# Mutations in a minibinder against a cystatin domain-containing protein

The target was a cystatin domain-containing protein from Eumetazoa.

Target sequence: MLRGGIGEVKPATPEVQELCNQLKADAEKHSGENYDEFVALEYKTQVVAGTNYFIKVCVGSESYIHLRVYQPLPHTKQPPQLSSCQMSKAKHDEISYF

Starting minibinder sequence: EYVFKAEYVIVYVSFQDEDGNLITLRARVDDPEKYPVEEVLAYALYYIEQEDEDKYEEAMEAKNAGYDVEFRVYDENGELLLIYR

The two are predicted to dock like this:
Amino acid sequence: MLRGGIGEVKPATPEVQELCNQLKADAEKHSGENYDEFVALEYKTQVVAGTNYFIKVCVGSESYIHLRVYQPLPHTKQPPQLSSCQMSKAKHDEISYF
Amino acid sequence: EYVFKAEYVIVYVSFQDEDGNLITLRARVDDPEKYPVEEVLAYALYYIEQEDEDKYEEAMEAKNAGYDVEFRVYDENGELLLIYR
């Protein structure tokens, strides 16, 4: 039984990349790094009253992180929020709930 | 992605509580064609949360613990459109 019940993996879309772009600065604060590359590769979602995204992001030479992003429902007019990050991931590390 | 073709949908959300009982919650979402499928489900959960926050949190705890939280979506005529887990 997989913890978290976070959907099937999907390839990143331009919309998912835009979420990552909006939260890049927050991710840099968490890691203490400056990322020259910030490319979403794939993601999973979890439906809540809004959407949680779990996104695999390439941040450079064989360097990967996973982002957890909360996207509020559109009517709230609130921006996406960075909930958590996992650093030092490998290319083929499966996206899991965190 | 897919959108529901209906004037409204009835969304049933089912999960097991901590005692193993099957709990089913229900919400209506109007004009579902305005949203992608997953947003319709999120609005259903939002309405459920507004009506009974404790049951919403129970459902989310079940989902976070790795149990299935199943959505069943019916159109205004009672036809099943989708099962989502």

All structures and outcomes described here were computed, so they reflect predicted interfaces and not measured affinities.

(1) The first design carried K63Q, in helix 2 of the binder. The original lysine lay against target Q46 and shared a backbone-to-backbone hydrogen bond with target G5. The mutation was predicted to improve binding, and this design became the running best. Q63 kept both contacts, added packing against target G5, and formed hydrogen bonds to target Q46 and the backbone of target V47. An amide can both donate and accept hydrogen bonds, which probably suited these polar groups on a target strand better than the charged amine of lysine did.

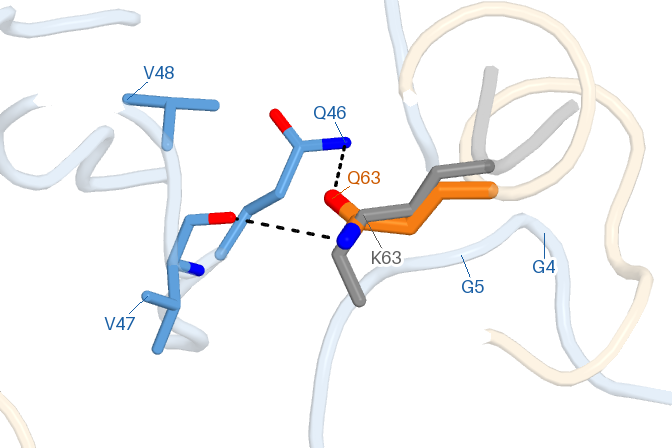
K63Q is shown with target G4, G5, Q46, V47 and V48, with the old side chain in gray, the new one in orange and target residues in blue. The close-ups each come from a single predicted structure, whose polar contacts are dashed; the text goes by what most predictions agree on, which may be fewer bonds.

(2) E49K reversed the charge of a helix 1 residue that only grazed target A49. Predicted binding was essentially unchanged, and the running best was retained. K49 made no lasting contact with the target, and binder Q63 no longer packed against target G5. The position seemed too peripheral for its charge to matter.

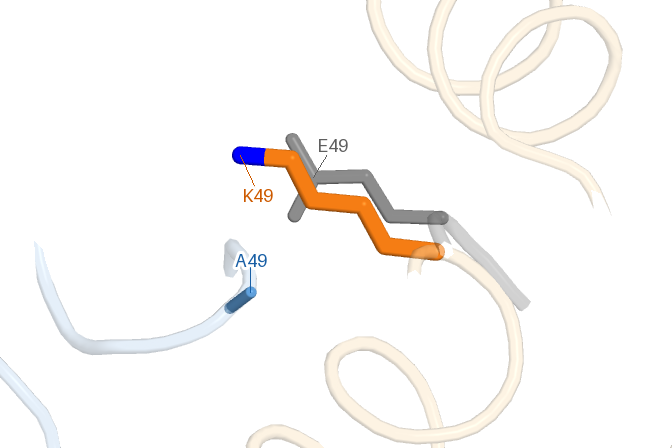
E49K is shown beside target A49.

(3) In helix 1, A42E replaced an alanine that rested on target G50. This was computed to be highly unfavorable and was not carried forward. The binder could not be placed reliably on the target, so no new contacts could be assigned. Because glycine has no side chain, the alanine probably sat close to the target backbone, with little room for a larger, charged group.

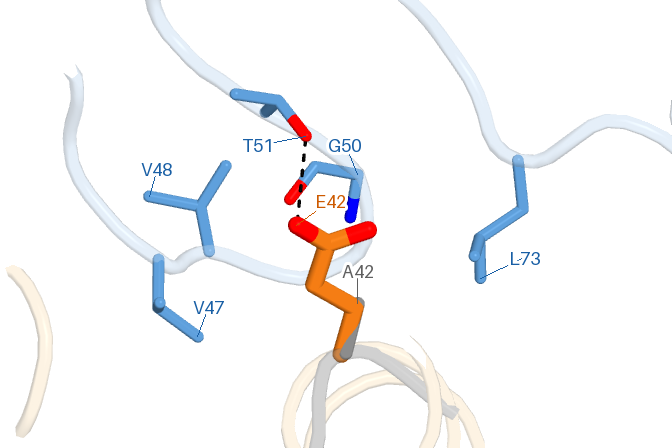
A42E is shown with target V47, V48, G50, T51 and L73.

(4) Y56Q removed a helix 2 tyrosine that leaned on target A49 and hydrogen-bonded to its backbone. The modelled interaction was about as strong as before, and the running best stood. Q56 had no consistent target contact, and the binder shifted its pose. Binder L45 and Q63 now touched target L2, while binder M60 left target V48 for target M1. Q63 also lost its packing against target G5 and its hydrogen bond to target Q46. The new contacts at the target's N-terminus may have offset the losses, so the result did not show that the tyrosine was dispensable in the original pose.

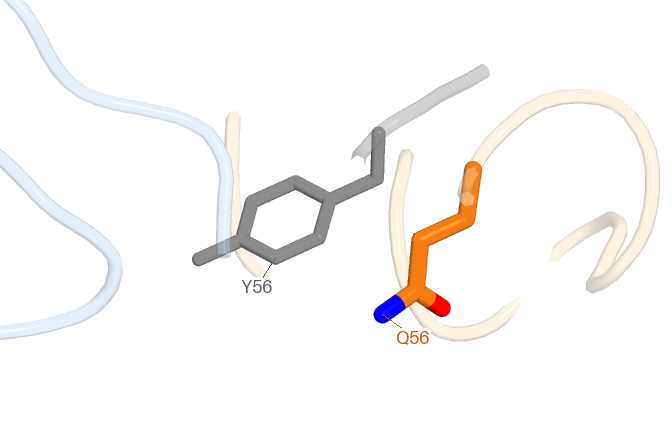
Y56Q is shown with the old binder overlaid on the new pose and no target residue near enough to draw.

(5) The next design introduced L45R in helix 1, where the leucine nestled against target V47 and V48. The mutation was predicted to impair binding severely, so leucine was kept. No dependable model of the complex emerged. A likely explanation was that the two valines form a nonpolar patch, which would offer little compensation for burying the charge of arginine.

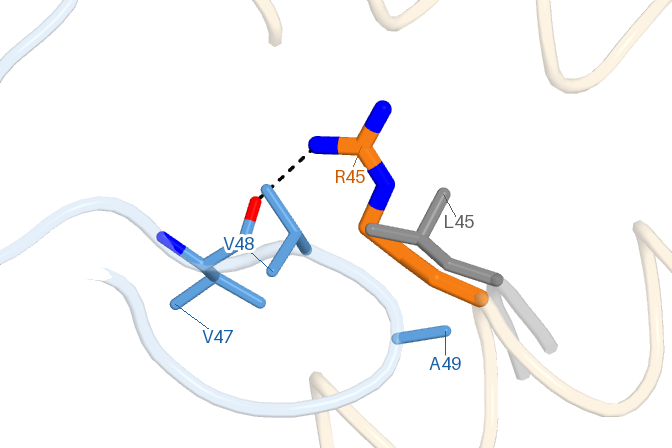
L45R is shown with target V47, V48 and A49.

(6) A42V added two methyl groups to the helix 1 alanine facing target G50. The modelled interaction became much weaker, and the design was set aside. Its placement on the target was too uncertain to give contacts. Since valine is uncharged, charge alone could not account for the sensitivity of this position. Crowding against the target loop was more plausible, perhaps compounded by the low helix propensity of valine.

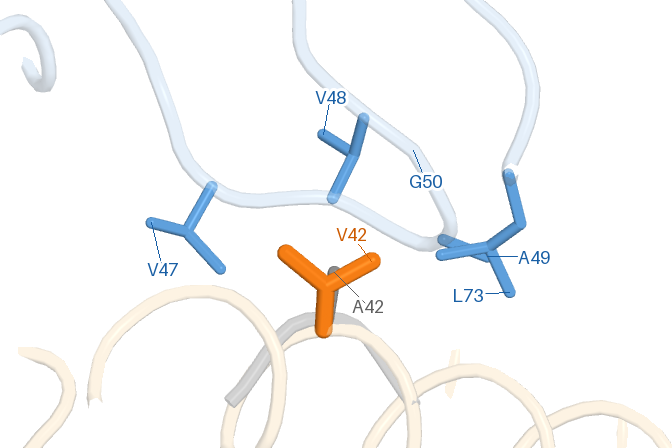
A42V is shown with target V47, V48, A49, G50 and L73.

(7) A42M put a long, unbranched side chain in place of the same alanine over target G50. It was predicted to diminish binding and was not adopted. M42 still touched G50 and also reached target L73. Its flexibility may have made it less disruptive than valine, but the added contact apparently did not repay the cost of fitting in more bulk.

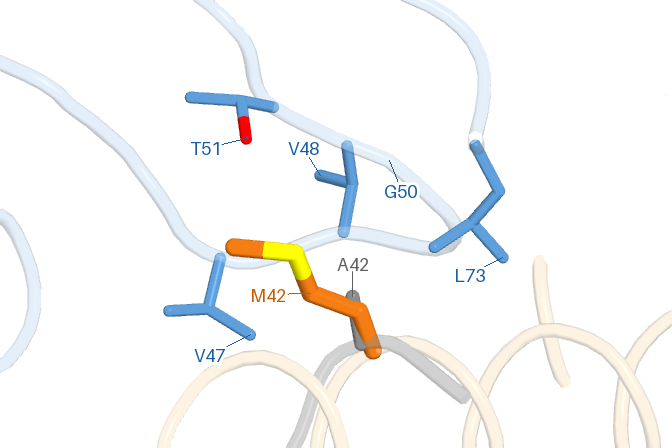
A42M is shown with target V47, V48, G50, T51 and L73.

(8) Y67E altered a binder loop tyrosine that lay against target L2. The mutation was computed to be neutral, leaving the running best in place. E67 found no stable partner on the target, and the packing of binder Q63 against target G5 was lost. The contact between the tyrosine and L2 therefore appeared to contribute little.

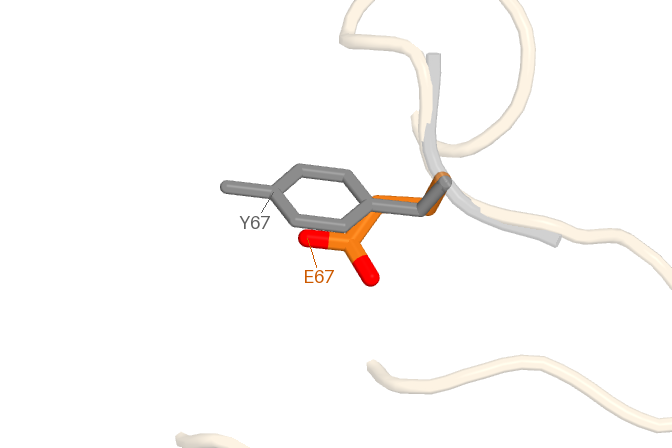
Y67E is shown with the old binder superimposed on the new pose and no target residue within drawing range.

(9) Y67F removed only the hydroxyl from the loop tyrosine next to target L2. Predicted binding stayed about level, and the mutation was not kept. Although F67 retained the aromatic ring, it made no persistent contact with the target. This was consistent with a loose association with L2 that could be given up at little cost.

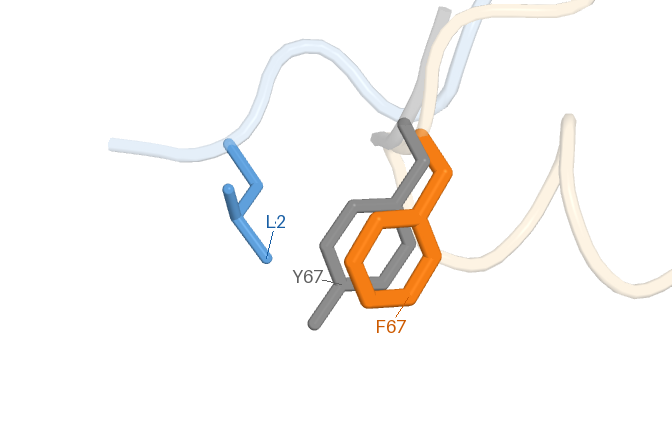
Y67F is shown near target L2.

(10) With Y67K, a positively charged residue replaced the same tyrosine at target L2. The modelled interaction grew neither stronger nor weaker, and the running best was unchanged. K67 did not engage the target steadily. The similar results for acidic, aromatic and basic side chains suggested a position facing mostly solvent.

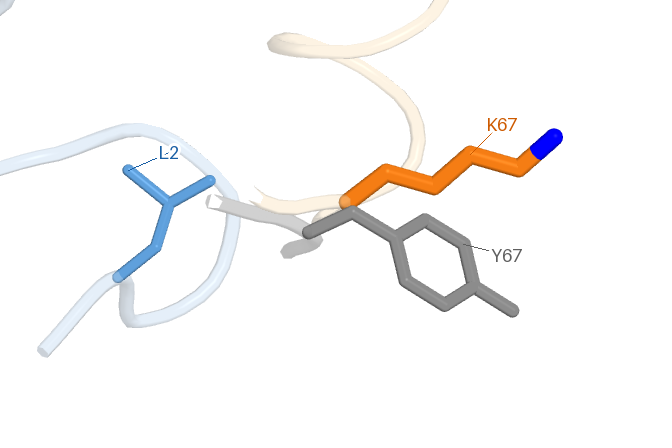
Y67K is shown near target L2.

(11) A42R exchanged the helix 1 alanine on target G50 for arginine. The exchange was computed to be unfavorable, and alanine remained. R42 packed against target V47 and G50, and it hydrogen-bonded to target T51 and the G50 backbone. As with methionine, a long side chain found extra contacts without a net predicted benefit. Every replacement tried here was larger than alanine, which suggested that a close approach of the helix to the target loop mattered more than added bonds.

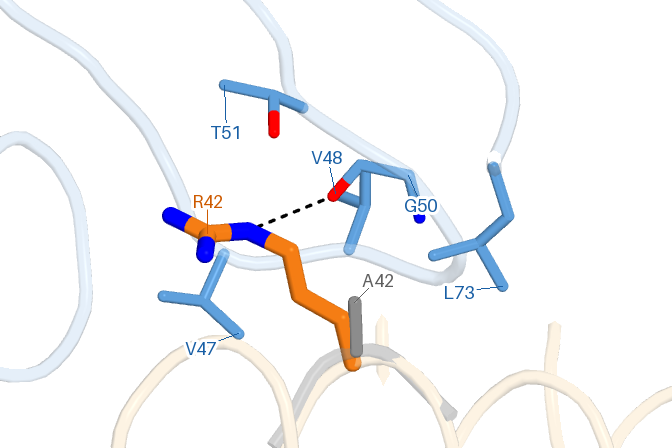
A42R is shown with target V47, V48, G50, T51 and L73.

(12) M60I changed a helix 2 methionine that sat against target V48. The mutation was predicted to boost binding, and the design, now carrying K63Q and M60I, became the running best. I60 touched the same valine, while binder Q63 ceased to pack against target G5. The contacts alone did not explain the gain. Isoleucine is less flexible than methionine and may have fitted V48 more snugly or given up less freedom on binding.

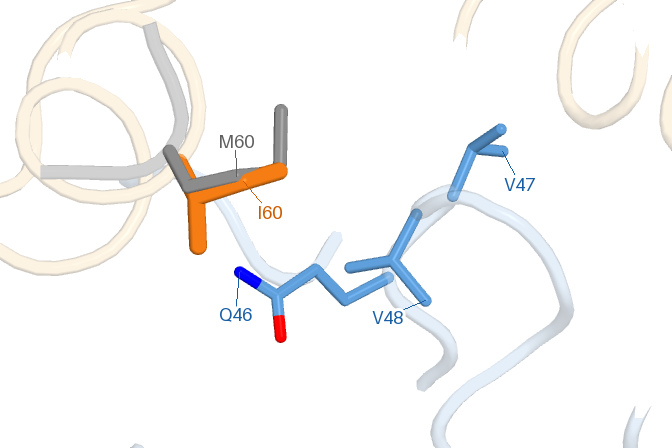
M60I is shown with target Q46, V47 and V48.

(13) I60L swapped the newly installed isoleucine, which contacted target V48, for its isomer. The modelled interaction got weaker, so isoleucine was retained. L60 also packed against V48, leaving no change of partner to account for the difference. Methionine, leucine and isoleucine are all nonpolar and similar in size, so the preference probably reflected shape, as only isoleucine branches at the beta carbon.

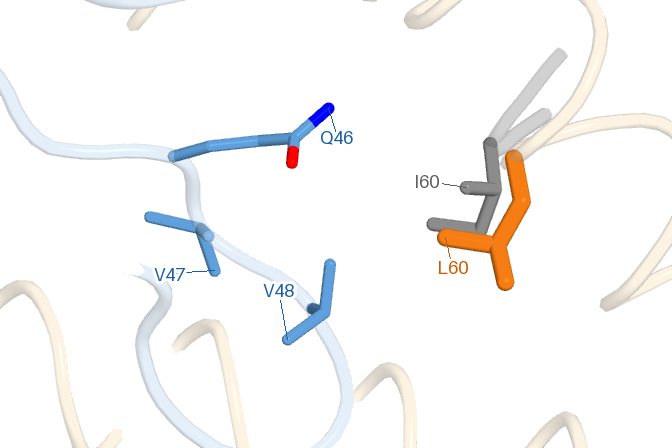
I60L is shown with target Q46, V47 and V48.

(14) Y67L was made in the binder loop, where the tyrosine of the running best now only brushed target R3, G4 and G5. No appreciable change in binding was predicted, and the mutation was dropped. L67 had no sustained target contact, and binder F71 in strand 3 lost its packing against target V47. An aliphatic side chain at position 67 apparently had no nonpolar surface to settle on.

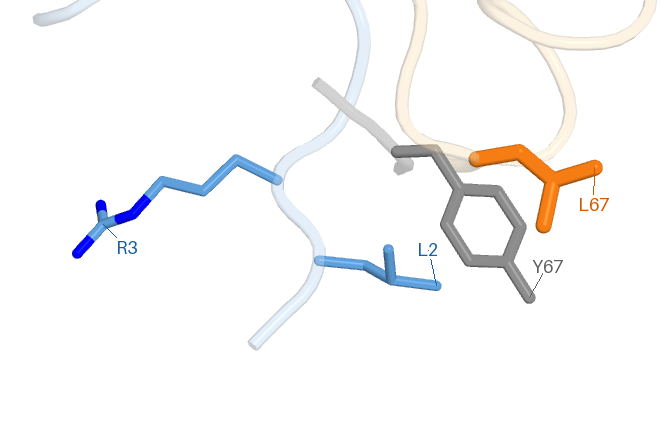
Y67L is shown with target L2 and R3.

(15) Y67K was tested again, this time with I60 present and the tyrosine only skimming target R3, G4 and G5. It was computed to make little difference, and the running best held. K67 formed no steady contact, and binder N64 in helix 2 lost a hydrogen bond to target Y97. The lysine probably stayed too exposed to solvent for the like charge of target R3 to matter.

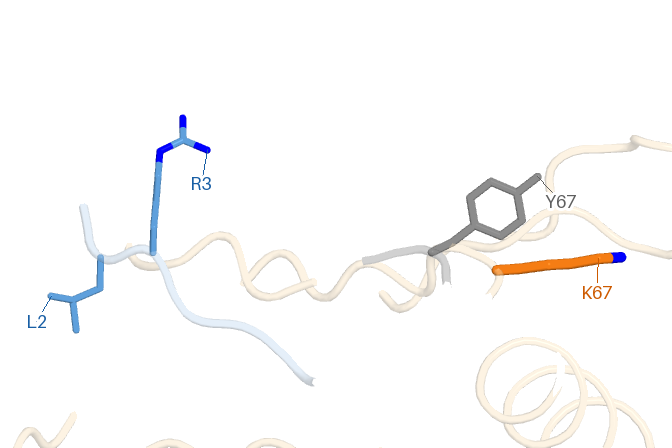
Y67K is shown with target L2 and R3.

(16) Y67E was likewise repeated in the I60 background, replacing the tyrosine at the fringe of target R3, G4 and G5. The modelled interaction remained much the same, and the design was not taken forward. E67 made no lasting contact, even with the oppositely charged R3, and binder F71 again came away from target V47. Placing an acid near an arginine in a probably mobile terminal segment seemed insufficient to create a salt bridge.

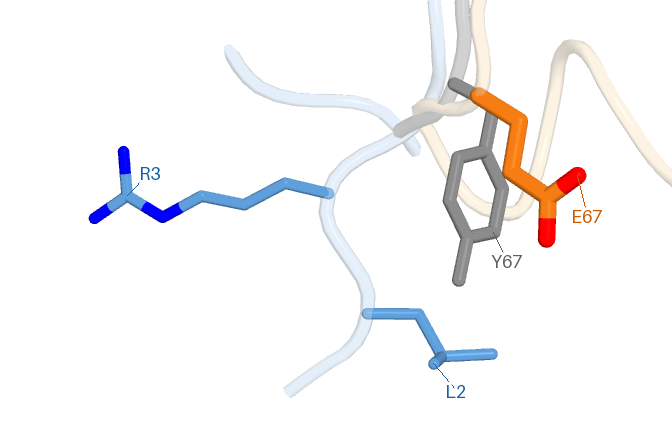
Y67E is shown with target L2 and R3.

(17) Q63L replaced the helix 2 glutamine that hydrogen-bonded to target Q46, to the target V47 backbone and, through its own backbone, to target G5. This mutation was predicted to impair binding, and glutamine was kept. L63 packed against G5 and Q46 but made none of those hydrogen bonds. In helix 1, binder Y43 also lost its contact with target P74 and its bond to the target H75 backbone. Together with the first design, this suggested that the value of glutamine lay in its amide, which neither lysine nor leucine could mimic.

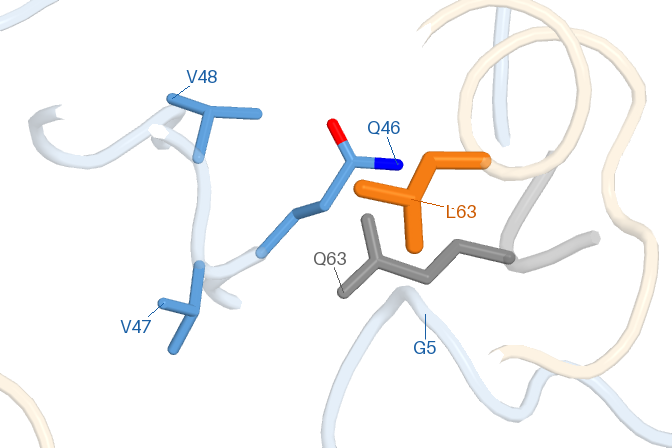
Q63L is shown with target G5, Q46, V47 and V48.

(18) E39T shortened a helix 1 side chain that lay against target P74. The mutation was predicted to improve binding greatly, and it joined K63Q and M60I in a new running best. T39 kept the contact with P74, and binder Y35, in a nearby loop, now packed against that proline as well. A compact, uncharged threonine probably suited the nonpolar proline ring better than glutamate did, and it may have made room for Y35.

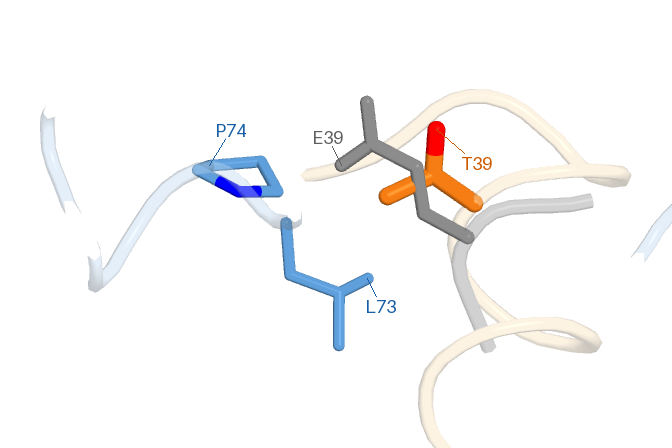
E39T is shown with target L73 and P74.

(19) Y67G removed the side chain of the loop tyrosine, which had no regular contact with the target in the running best. The computed effect was negligible, and tyrosine was retained. G67 likewise made no steady contact. Elsewhere, binder Q63 regained its packing against target G5, and binder Y46 lost its contact with target A49. Tolerance of glycine supported the inference that this side chain added little to the interface.

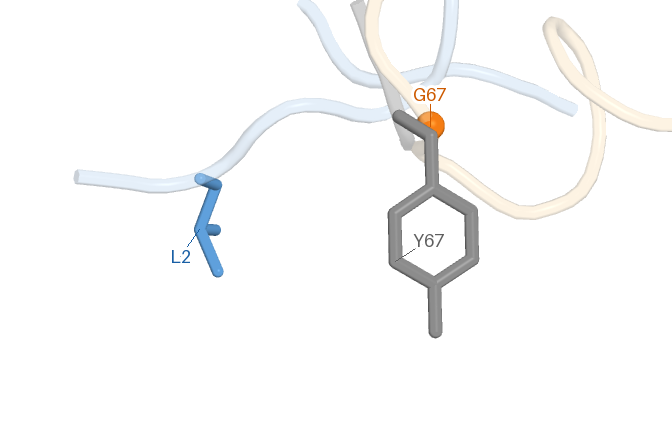
Y67G is shown near target L2.

The best design overall was design 18, which combined E39T, M60I and K63Q. It was predicted to bind far better than the starting minibinder, and its interface was modelled with confidence.

Final minibinder sequence: EYVFKAEYVIVYVSFQDEDGNLITLRARVDDPEKYPVETVLAYALYYIEQEDEDKYEEAIEAQNAGYDVEFRVYDENGELLLIYR

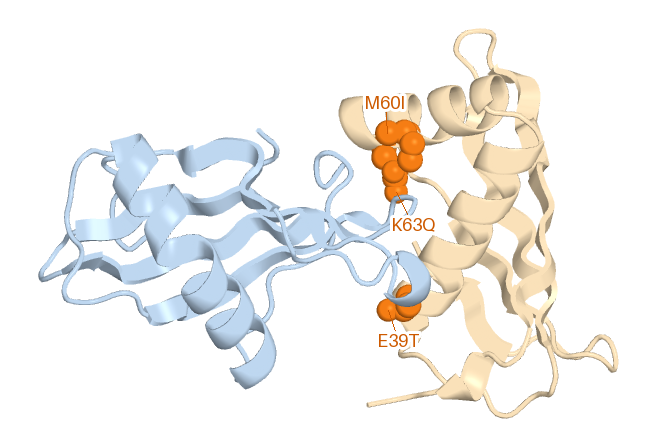
The whole final complex is shown with the target in pale blue, the binder in pale orange and the side chains that differ from the start as orange spheres.

Overall, the predictions favored a binder that fitted closely around target residues 45 to 50 and covered the L73–H75 patch. Binder position 42 was best served by a small alanine over target G50, and position 45 by nonpolar leucine against target V47 and V48. At position 60, isoleucine was preferred to methionine or leucine against V48. Position 63 favored glutamine, which hydrogen-bonded to target Q46 and the V47 backbone. At position 39, threonine was strongly preferred to glutamate and shared target P74 with binder Y35.

The rest of the modelled interface included binder E38, which formed a salt bridge with target K10 and a hydrogen bond to target T45, and binder Y43 and Y46 on target L73 and H75. Binder N64 bonded to target Q46 and Y97, and binder F71 and Y84 lay against target V47. These positions were not mutated, so their preferences remained untested. Binder Y56 contacted target A49, and its replacement by glutamine was neutral but came with a shifted pose.

The predictions argued against enlarging binder A42, placing arginine at position 45 and giving up the amide at position 63, even where a replacement made new contacts. They showed no benefit from the mutations tried at the peripheral binder positions 49 and 67.